A binder for this site had to cover an oily surface while accommodating the charges and exposed backbone around it. The target was a ubiquitin-like domain-containing protein from Microsporidia, possibly just one domain of it, whose strands and loops set leucine, isoleucine and valine alongside lysine and arginine.

The target sequence: MNIKIKSLIGVEKQIEIEDSATVLSLKQQIEMLETIPPEQQRLIYSGKILTEDGKVLSDYNVNDGCVIQMVLALRGG

The starting design, a helical minibinder of 83 residues: SSRAEAINLMFEFLAFVPSAFPSKKIEKLAKKGYIIALNDFKAFKKIMDLLVKEAEKISKDKEKLKAVKEFKKEVEKEIDLNQ

Predicted structure:
Amino acid sequence: MNIKIKSLIGVEKQIEIEDSATVLSLKQQIEMLETIPPEQQRLIYSGKILTEDGKVLSDYNVNDGCVIQMVLALRGG
Amino acid sequence: SSRAEAINLMFEFLAFVPSAFPSKKIEKLAKKGYIIALNDFKAFKKIMDLLVKEAEKISKDKEKLKAVKEFKKEVEKEIDLNQ
Repeated sequence: MNIKIKSLIGVEKQIEIEDSATVLSLKQQIEMLETIPPEQQRLIYSGKILTEDGKVLSDYNVNDGCVIQMVLALRGG
Repeated sequence: SSRAEAINLMFEFLAFVPSAFPSKKIEKLAKKGYIIALNDFKAFKKIMDLLVKEAEKISKDKEKLKAVKEFKKEVEKEIDLNQ
């Protein structure tokens, strides 16, 4: 499936990923493309925060053509 | 337990609202809120109020509106703990 990752500043990246992919797999693919560690990635889709890295994206109703919002976590104390 | 945790929660709220209520006006407000979150917590509270009001204008989905309002309260509590 093809999905879009959109930042708060409006930058969009299109990602092709397996329909069976997990949230963690998506975060790892974003890491390979953008050099952002998964622990700094916060993904939000359709009013849900994708908190469970082991869940498949389809469990969050993510499918082809979906837009996922991404924000980066600041390194806190 | 920090200013960074409050800011991270503010950023999540700014992504949550346009993900739940897609509109160009909401996207523009969220971008404005992103800049404000780093500098002015009082102004950020006002941005959250505006985002909720815009969501109410475009949606009658009571569950999503309730979720946004509850998230806003959570963000406000975290801001107040770290002022």

Every structure and change in binding described here was computed, not measured.

In the starting model, the binder's first helix made most of the contacts, covering the target's Leu8, Ile44, Val71 and Leu74. Helix 2 reached the target's Lys6, Leu8 and Ile9, and helix 4 met its Ile49. A script chose the edits and built each mutant from the incumbent, the best design so far. Edits always refer to the binder.

The first mutant made the edit p.Ala4Leu in helix 1, where alanine only grazed the target's Leu74, Arg75 and Gly76. Carrying it, the binder formed a predicted interaction that roughly matched the incumbent's. Leucine settled against all three residues, but contact with a potentially mobile chain end may have been worth little. The starting design stayed.

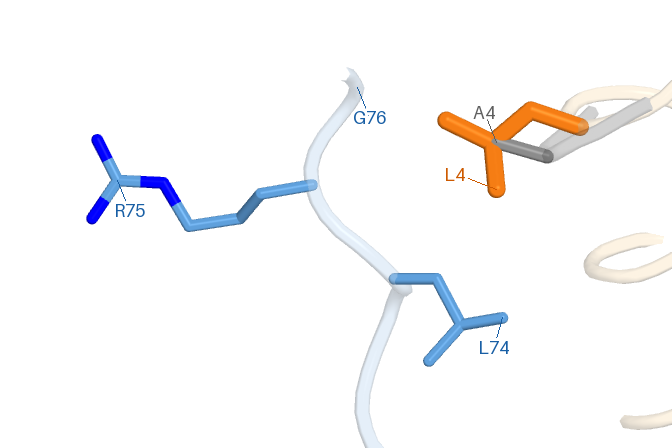
The p.Ala4Leu edit beside target Leu74, Arg75 and Gly76, with the old side chain gray, the new one orange and target residues blue. Throughout, dashed lines are the polar contacts of just the one model drawn; a bond that most other predictions lack is treated as absent in the text.

Next, p.Ala4Glu changed the same alanine, while p.Ala15Thr replaced one in helix 1 that rested on the target's Ile44 and Gln69. This variant was predicted to be a far worse binder than the incumbent. It could not be placed reliably on the target. Branched threonine may have crowded a snug spot, but its effect could not be separated from the glutamate's.

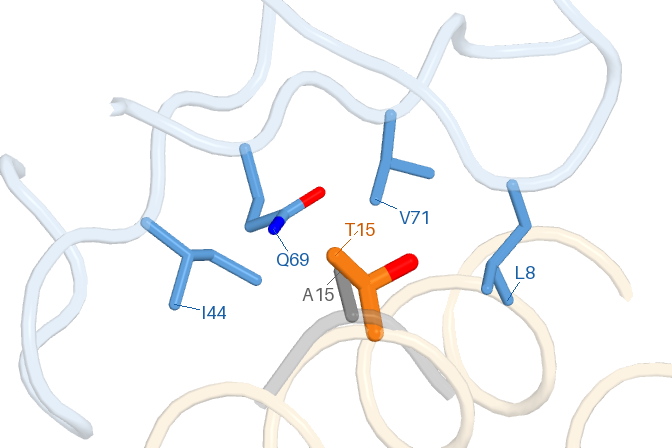
The p.Ala15Thr edit with target Leu8, Ile44, Gln69 and Val71.

The pair p.Glu12Thr and p.Phe16His altered the middle of helix 1. Glu12 had formed a salt bridge with target Arg42, and Phe16 had lain against target Ile44 and Gly47. The edits yielded a binder modelled to grip less firmly. Thr12 hydrogen-bonded to Arg42 and touched target Ile49, and His16 bonded to the Gly47 backbone but left Ile44. Binder Ser19 gained a bond to the target's Ser46 backbone, while binder Lys31 and Phe71 let go of target Ile9 and Ile49. The new hydrogen bonds apparently did not repay what was lost.

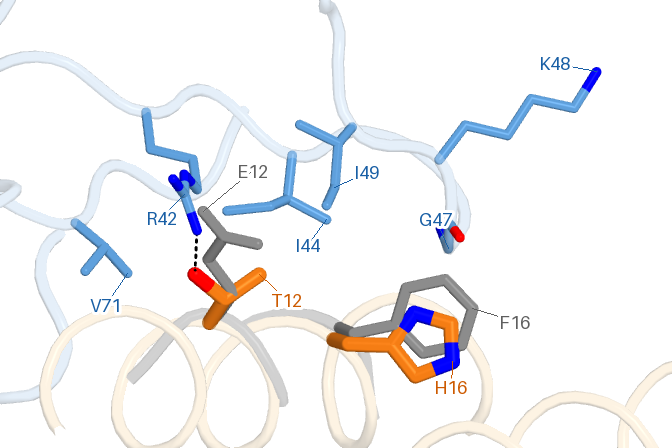
The p.Glu12Thr and p.Phe16His edits with target Arg42, Ile44, Gly47 and Ile49.

Another mutant combined p.Phe16Leu, p.Pro18Lys and p.Ala67Lys. Phe16 had covered target Ile44 and Gly47, Pro18 in helix 1 had brushed target Gln69, and Ala67 in helix 4 had no lasting contact. With these edits, the binder was expected to bind much less tightly. No trustworthy arrangement emerged, so the contacts could not show which edit was responsible.

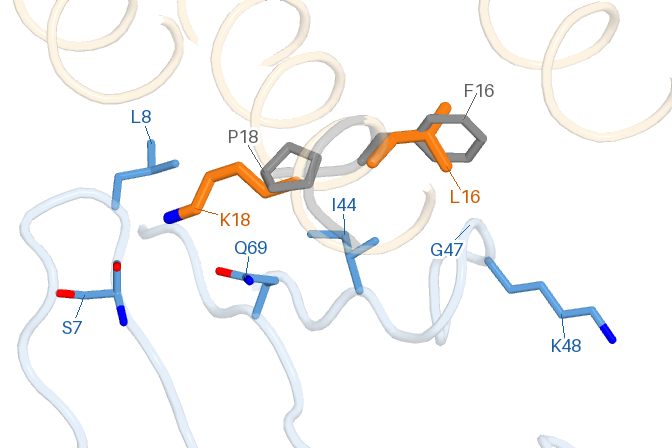
The p.Phe16Leu and p.Pro18Lys edits, laid onto the earlier design's pose, near target Leu8, Ile44, Gly47 and Gln69.

The single edit p.Phe11Leu replaced a helix 1 ring that lay on the target's Val71 and Leu74. This variant was a keeper, predicted to bind better, and it became the incumbent. Leucine held on to Val71 and gave up Leu74. Contacts alone did not explain the gain, though the smaller side chain may have fitted more easily against the strand.

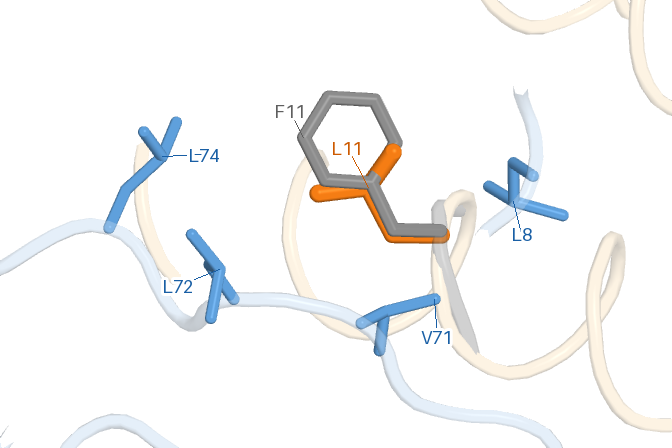
The p.Phe11Leu edit with target Leu8, Val71, Leu72 and Leu74.

On that background came p.Pro18Lys alone, changing the proline that skimmed target Gln69. Carrying it, the binder formed a far weaker computed interaction than the incumbent did. Yet lysine hydrogen-bonded to Gln69 and to the backbone of target Ser7 and Leu8. Binder Leu11 also reached Leu8, while binder Phe16 came off target Ile44. Partly burying a charge, or changing the helix shape that proline imposed, may have cost more than those bonds returned.

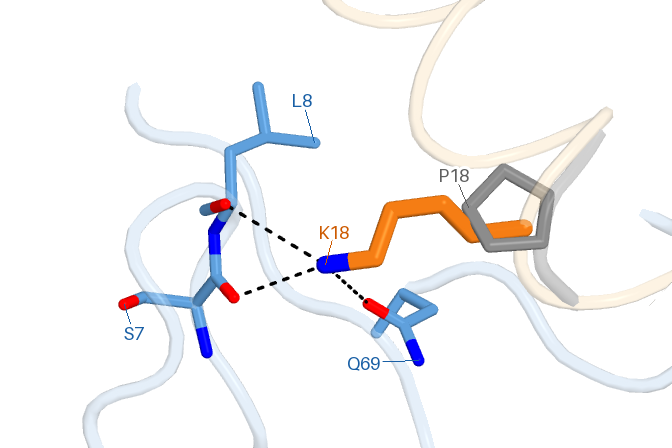
The p.Pro18Lys edit with target Ser7, Leu8 and Gln69.

Then p.Phe16Leu and p.Ala67Lys were tried together, replacing the ring on target Ile44 and Gly47 and an alanine with no stable partner. The variant was a worse predicted binder than the incumbent. Leu16 kept only Gly47, and Lys67 found no steady contact. Binder Ser19 traded target Tyr45 for a bond to the Ser46 backbone, and binder Lys31 left target Ile9. Thinner hydrophobic coverage was a plausible cause, although neither edit was isolated.

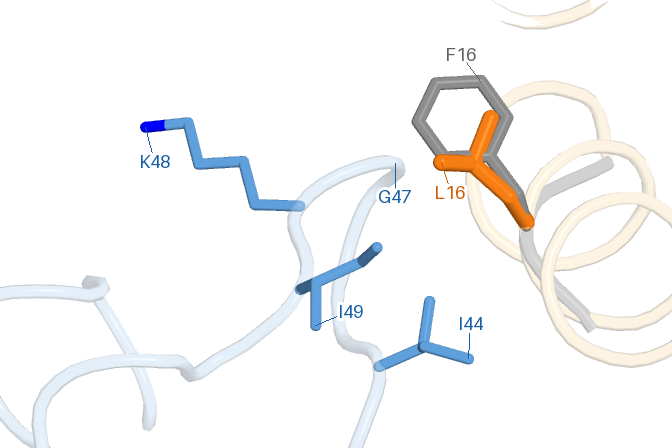
The p.Phe16Leu edit with target Ile44, Gly47, Lys48 and Ile49.

The edits p.Leu11Gly, p.Ala20Gln and p.Lys31Leu spanned the first two helices. Leu11 had sat on target Val71, Ala20 had lightly touched target Ser46 and Gly47, and Lys31 had leaned on target Ile9. They yielded a binder predicted to grip far less firmly, and its position on the target was uncertain. Glycine both removes a packing side chain and loosens a helix, which made it a reasonable but unproven suspect.

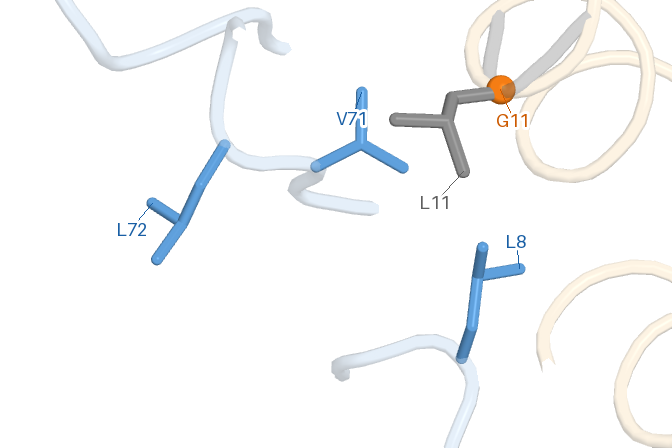
The p.Leu11Gly edit, laid onto the earlier design's pose, near target Leu8, Val71 and Leu72.

The edit p.Glu12Trp exchanged a glutamate that, in the incumbent, paired with target Arg42 and touched target Ile49. With tryptophan there, the binder was expected to bind much less tightly. The model offered no dependable contacts, but the rigid double ring may have been too large for the space between those residues.

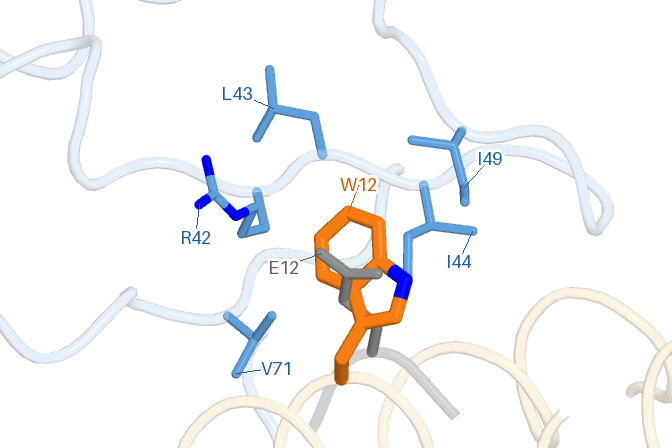
The p.Glu12Trp edit with target Arg42, Ile44, Ile49 and Val71.

Two charge reversals followed, p.Lys60Asp in a loop and p.Lys62Glu in helix 4. Neither lysine had touched the target consistently. The prediction was essentially no gain, no loss, and the incumbent stayed. The acidic replacements also stayed clear of the target, which probably explained the indifference.

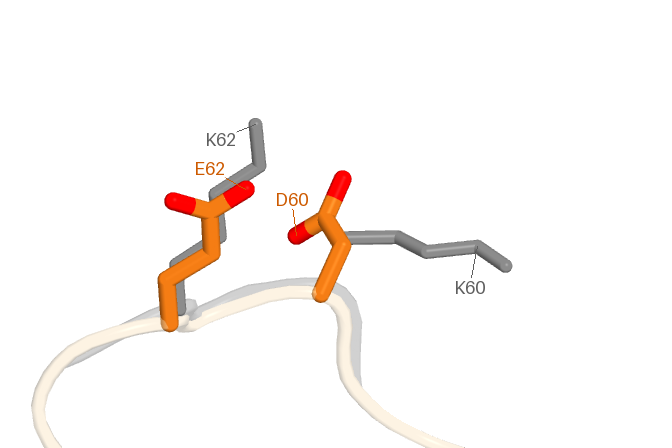
The p.Lys60Asp and p.Lys62Glu edits, with no target residue near enough to draw.

In the next mutant, p.Glu12Asp shortened the partner of target Arg42, and p.Lys31Glu reversed the charge resting on target Ile9. Carrying both, the binder formed a weaker predicted interaction than the incumbent did. Asp12 preserved the salt bridge, but Glu31 scarcely reached the target's Leu8, Ile9 and Gly10. Binder Phe16 and Phe71 also slipped off target Ile44 and Ile49. Keeping the ion pair seemed insufficient when the surrounding packing loosened.

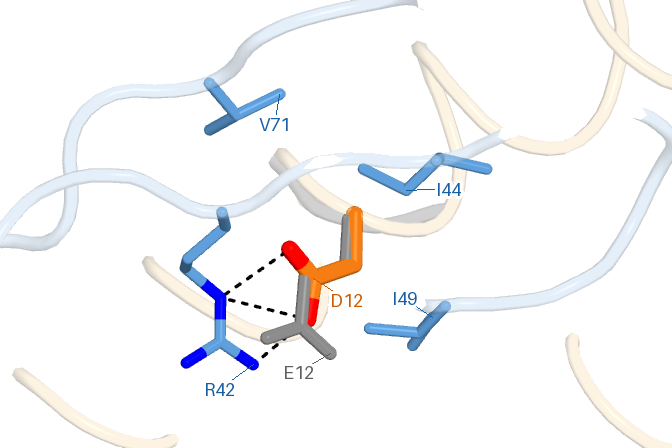
The p.Glu12Asp edit with target Arg42, Ile44, Ile49 and Val71.

The reversion p.Leu11Phe arrived with p.Phe16Ile and p.Ala30Leu. Leu11 had contacted target Val71, Phe16 had covered target Ile44 and Gly47, and Ala30 in helix 2 had just reached target Leu8. This variant was computed to be a worse binder than the incumbent. Phe11 and Leu30 both pressed on Leu8, and Ile16 added target Ile49, but binder Ser19, Lys31 and Phe71 lost their packing. Undoing the favorable leucine edit probably contributed, though the other changes could have too.

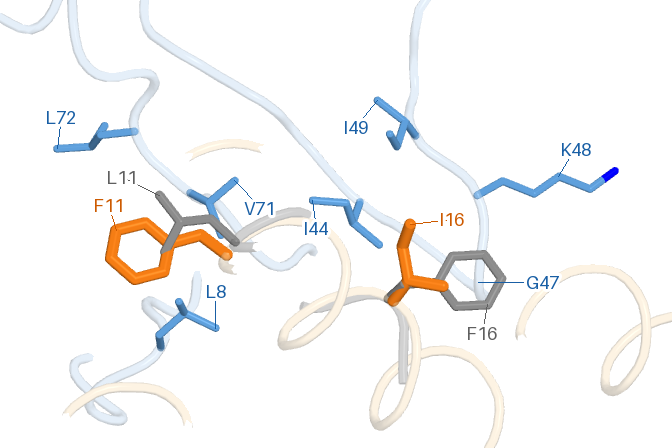
The p.Phe16Ile and p.Leu11Phe edits with target Leu8, Ile44, Gly47, Ile49 and Val71.

Another combination was p.Glu12Ile, p.Phe16Met and p.Ala67Lys. It replaced the glutamate bridging to target Arg42, the ring over target Ile44 and Gly47, and the unengaged alanine in helix 4. The edits yielded a binder predicted to grip more firmly, and all three passed into the new incumbent.

Ile12 and Met16 both lay against target Ile49, with Met16 retaining Gly47, while Lys67 had no steady partner. Binder Ala15 met target Gln69, and binder Ser19 and Lys64 hydrogen-bonded to target Ser46, although Ser19 left target Tyr45 and binder Phe71 left Ile49. Nonpolar cover for Ile49 and the bonds to the neighboring loop may have outweighed the lost salt bridge, but no single edit could claim the credit.

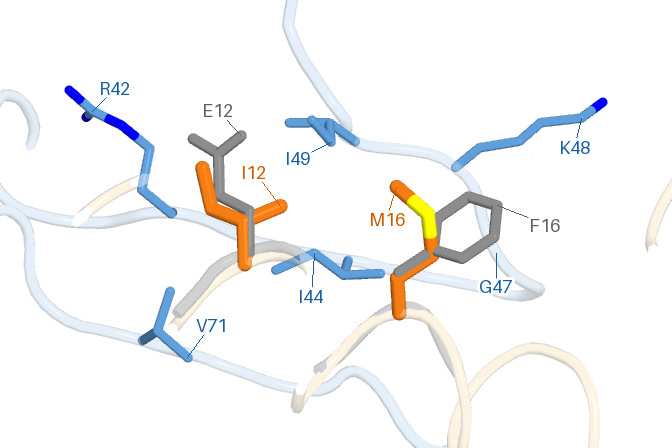
The p.Glu12Ile and p.Phe16Met edits with target Arg42, Ile44, Gly47 and Ile49.

The edits p.Ile7Leu and p.Leu14Ala changed helix 1 residues that rested on target Leu74 and Leu8, respectively. With them, the binder was expected to bind less tightly. Both positions kept their partners, but binder Ala15 shifted from target Gln69 to Leu8. The small alanine at 14 may have covered Leu8 less fully, although the change at 7 could not be excluded.

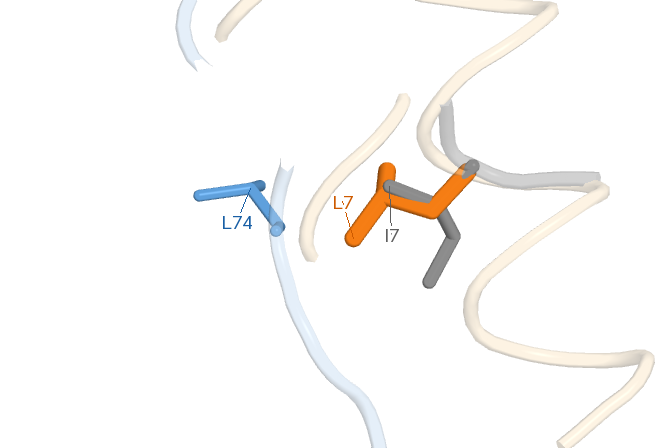
The p.Ile7Leu edit with target Leu74.

In helix 4, p.Lys62Glu and p.Lys67Gly removed two lysines that had no persistent target contact. The variant was one to keep, with better predicted binding, and it became the incumbent. Neither new residue engaged the target, so contacts did not explain the result. Less positive charge might have suited a site bearing lysine and arginine, but the earlier reversals at 60 and 62 had brought no gain, so charge alone was a poor explanation.

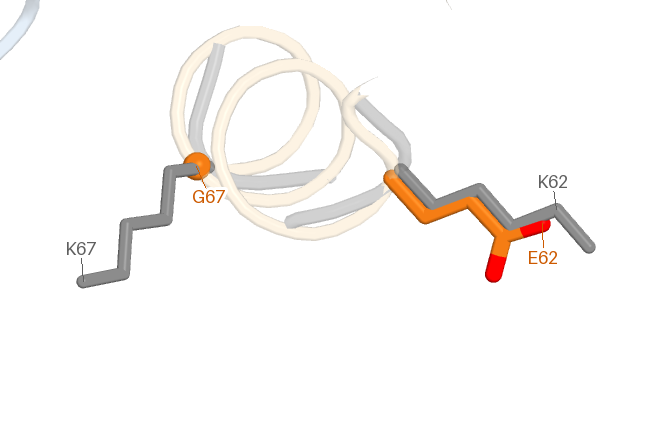
The p.Lys67Gly and p.Lys62Glu edits, with no target residue near enough to draw.

Then came p.Ile12Thr, p.Met16Phe and p.Asp40Ser. In this incumbent, Ile12 touched target Arg42 and Ile49, Met16 touched target Gly47 and Ile49, and the binder's loop residue Asp40 had no regular partner. The variant was a far worse predicted binder. Thr12 hydrogen-bonded to Arg42 and met Ile49, and both it and Phe16 contacted target Ile44. Binder Ser19 regained target Tyr45 but lost its bond to Ser46. This was consistent with isoleucine and methionine working well together, though the loop edit could also have mattered.

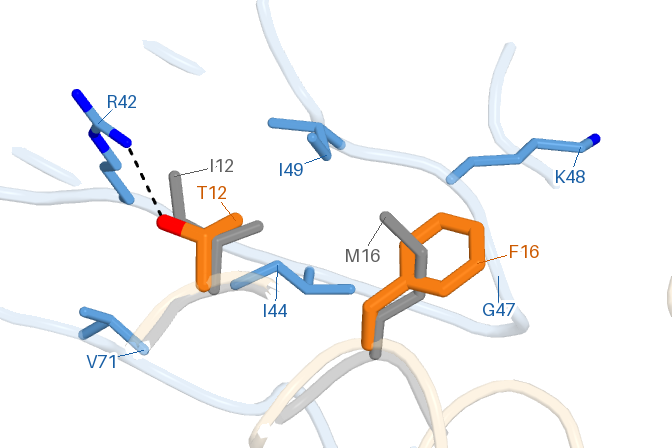
The p.Ile12Thr and p.Met16Phe edits with target Arg42, Ile44, Gly47 and Ile49.

The pair p.Glu27Met and p.Lys64Glu changed a helix 2 glutamate that formed a salt bridge with target Lys6 and a helix 4 lysine that hydrogen-bonded to target Ser46. These yielded a binder modelled to grip far less firmly, with no reliable placement on the target. The two polar links may have helped orient the binder, but their separate contributions remained unknown.

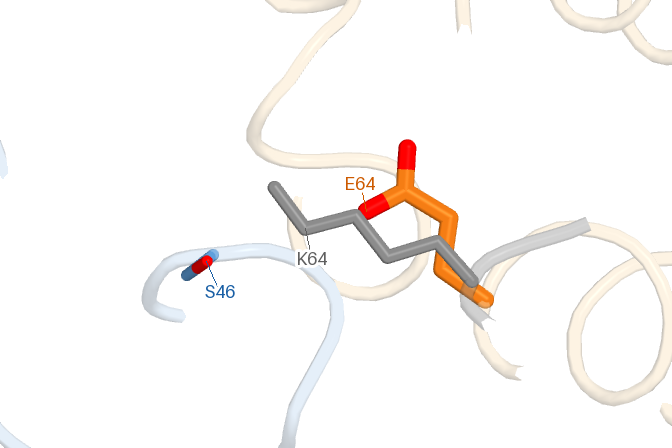
The p.Lys64Glu edit, laid onto the earlier design's pose, beside target Ser46.

The best design overall carried p.Phe11Leu, p.Glu12Ile, p.Phe16Met, p.Lys62Glu and p.Ala67Gly relative to the start. It was predicted to bind far better than the starting design, and its interface was modelled with confidence.

Its sequence: SSRAEAINLMLIFLAMVPSAFPSKKIEKLAKKGYIIALNDFKAFKKIMDLLVKEAEKISKDEEKLKGVKEFKKEVEKEIDLNQ

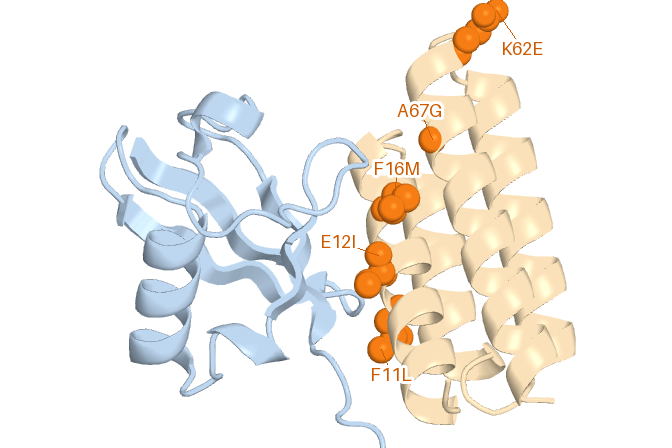
The final complex, with the target pale blue, the binder pale orange and side chains that differ from the start as orange spheres.

For this target, the predictions favored a first helix faced with modestly sized nonpolar side chains. The binder's Ile7 lay on target Leu74, its Leu11 on Leu8 and Val71, its Leu14 on Leu8, and its small Ala15 on Ile44 and Gln69. Leucine was preferred to phenylalanine at 11. Isoleucine at 12 and flexible methionine at 16, favored as part of a combination, joined binder Phe71 around target Ile49, while binder Lys31 and Tyr34 covered target Ile9.

Around that center, the favored design kept polar partners. Binder Asn8 bonded to the backbone of target Leu74, and binder Ser19 to that of Ser46 and Gly47. The binder's acidic Glu27 paired with target Lys6, and its Lys64 bonded to target Ser46.

The clearest things to avoid were tryptophan at binder position 12 and lysine in place of Pro18, each sharply disfavored alone. Combined edits gave less certain warnings against glycine at 11, threonine at 12 or 15, alanine at 14, replacing Lys31, and losing Glu27 and Lys64 together. Extra contacts did not by themselves improve predicted binding, especially when existing packing gave way.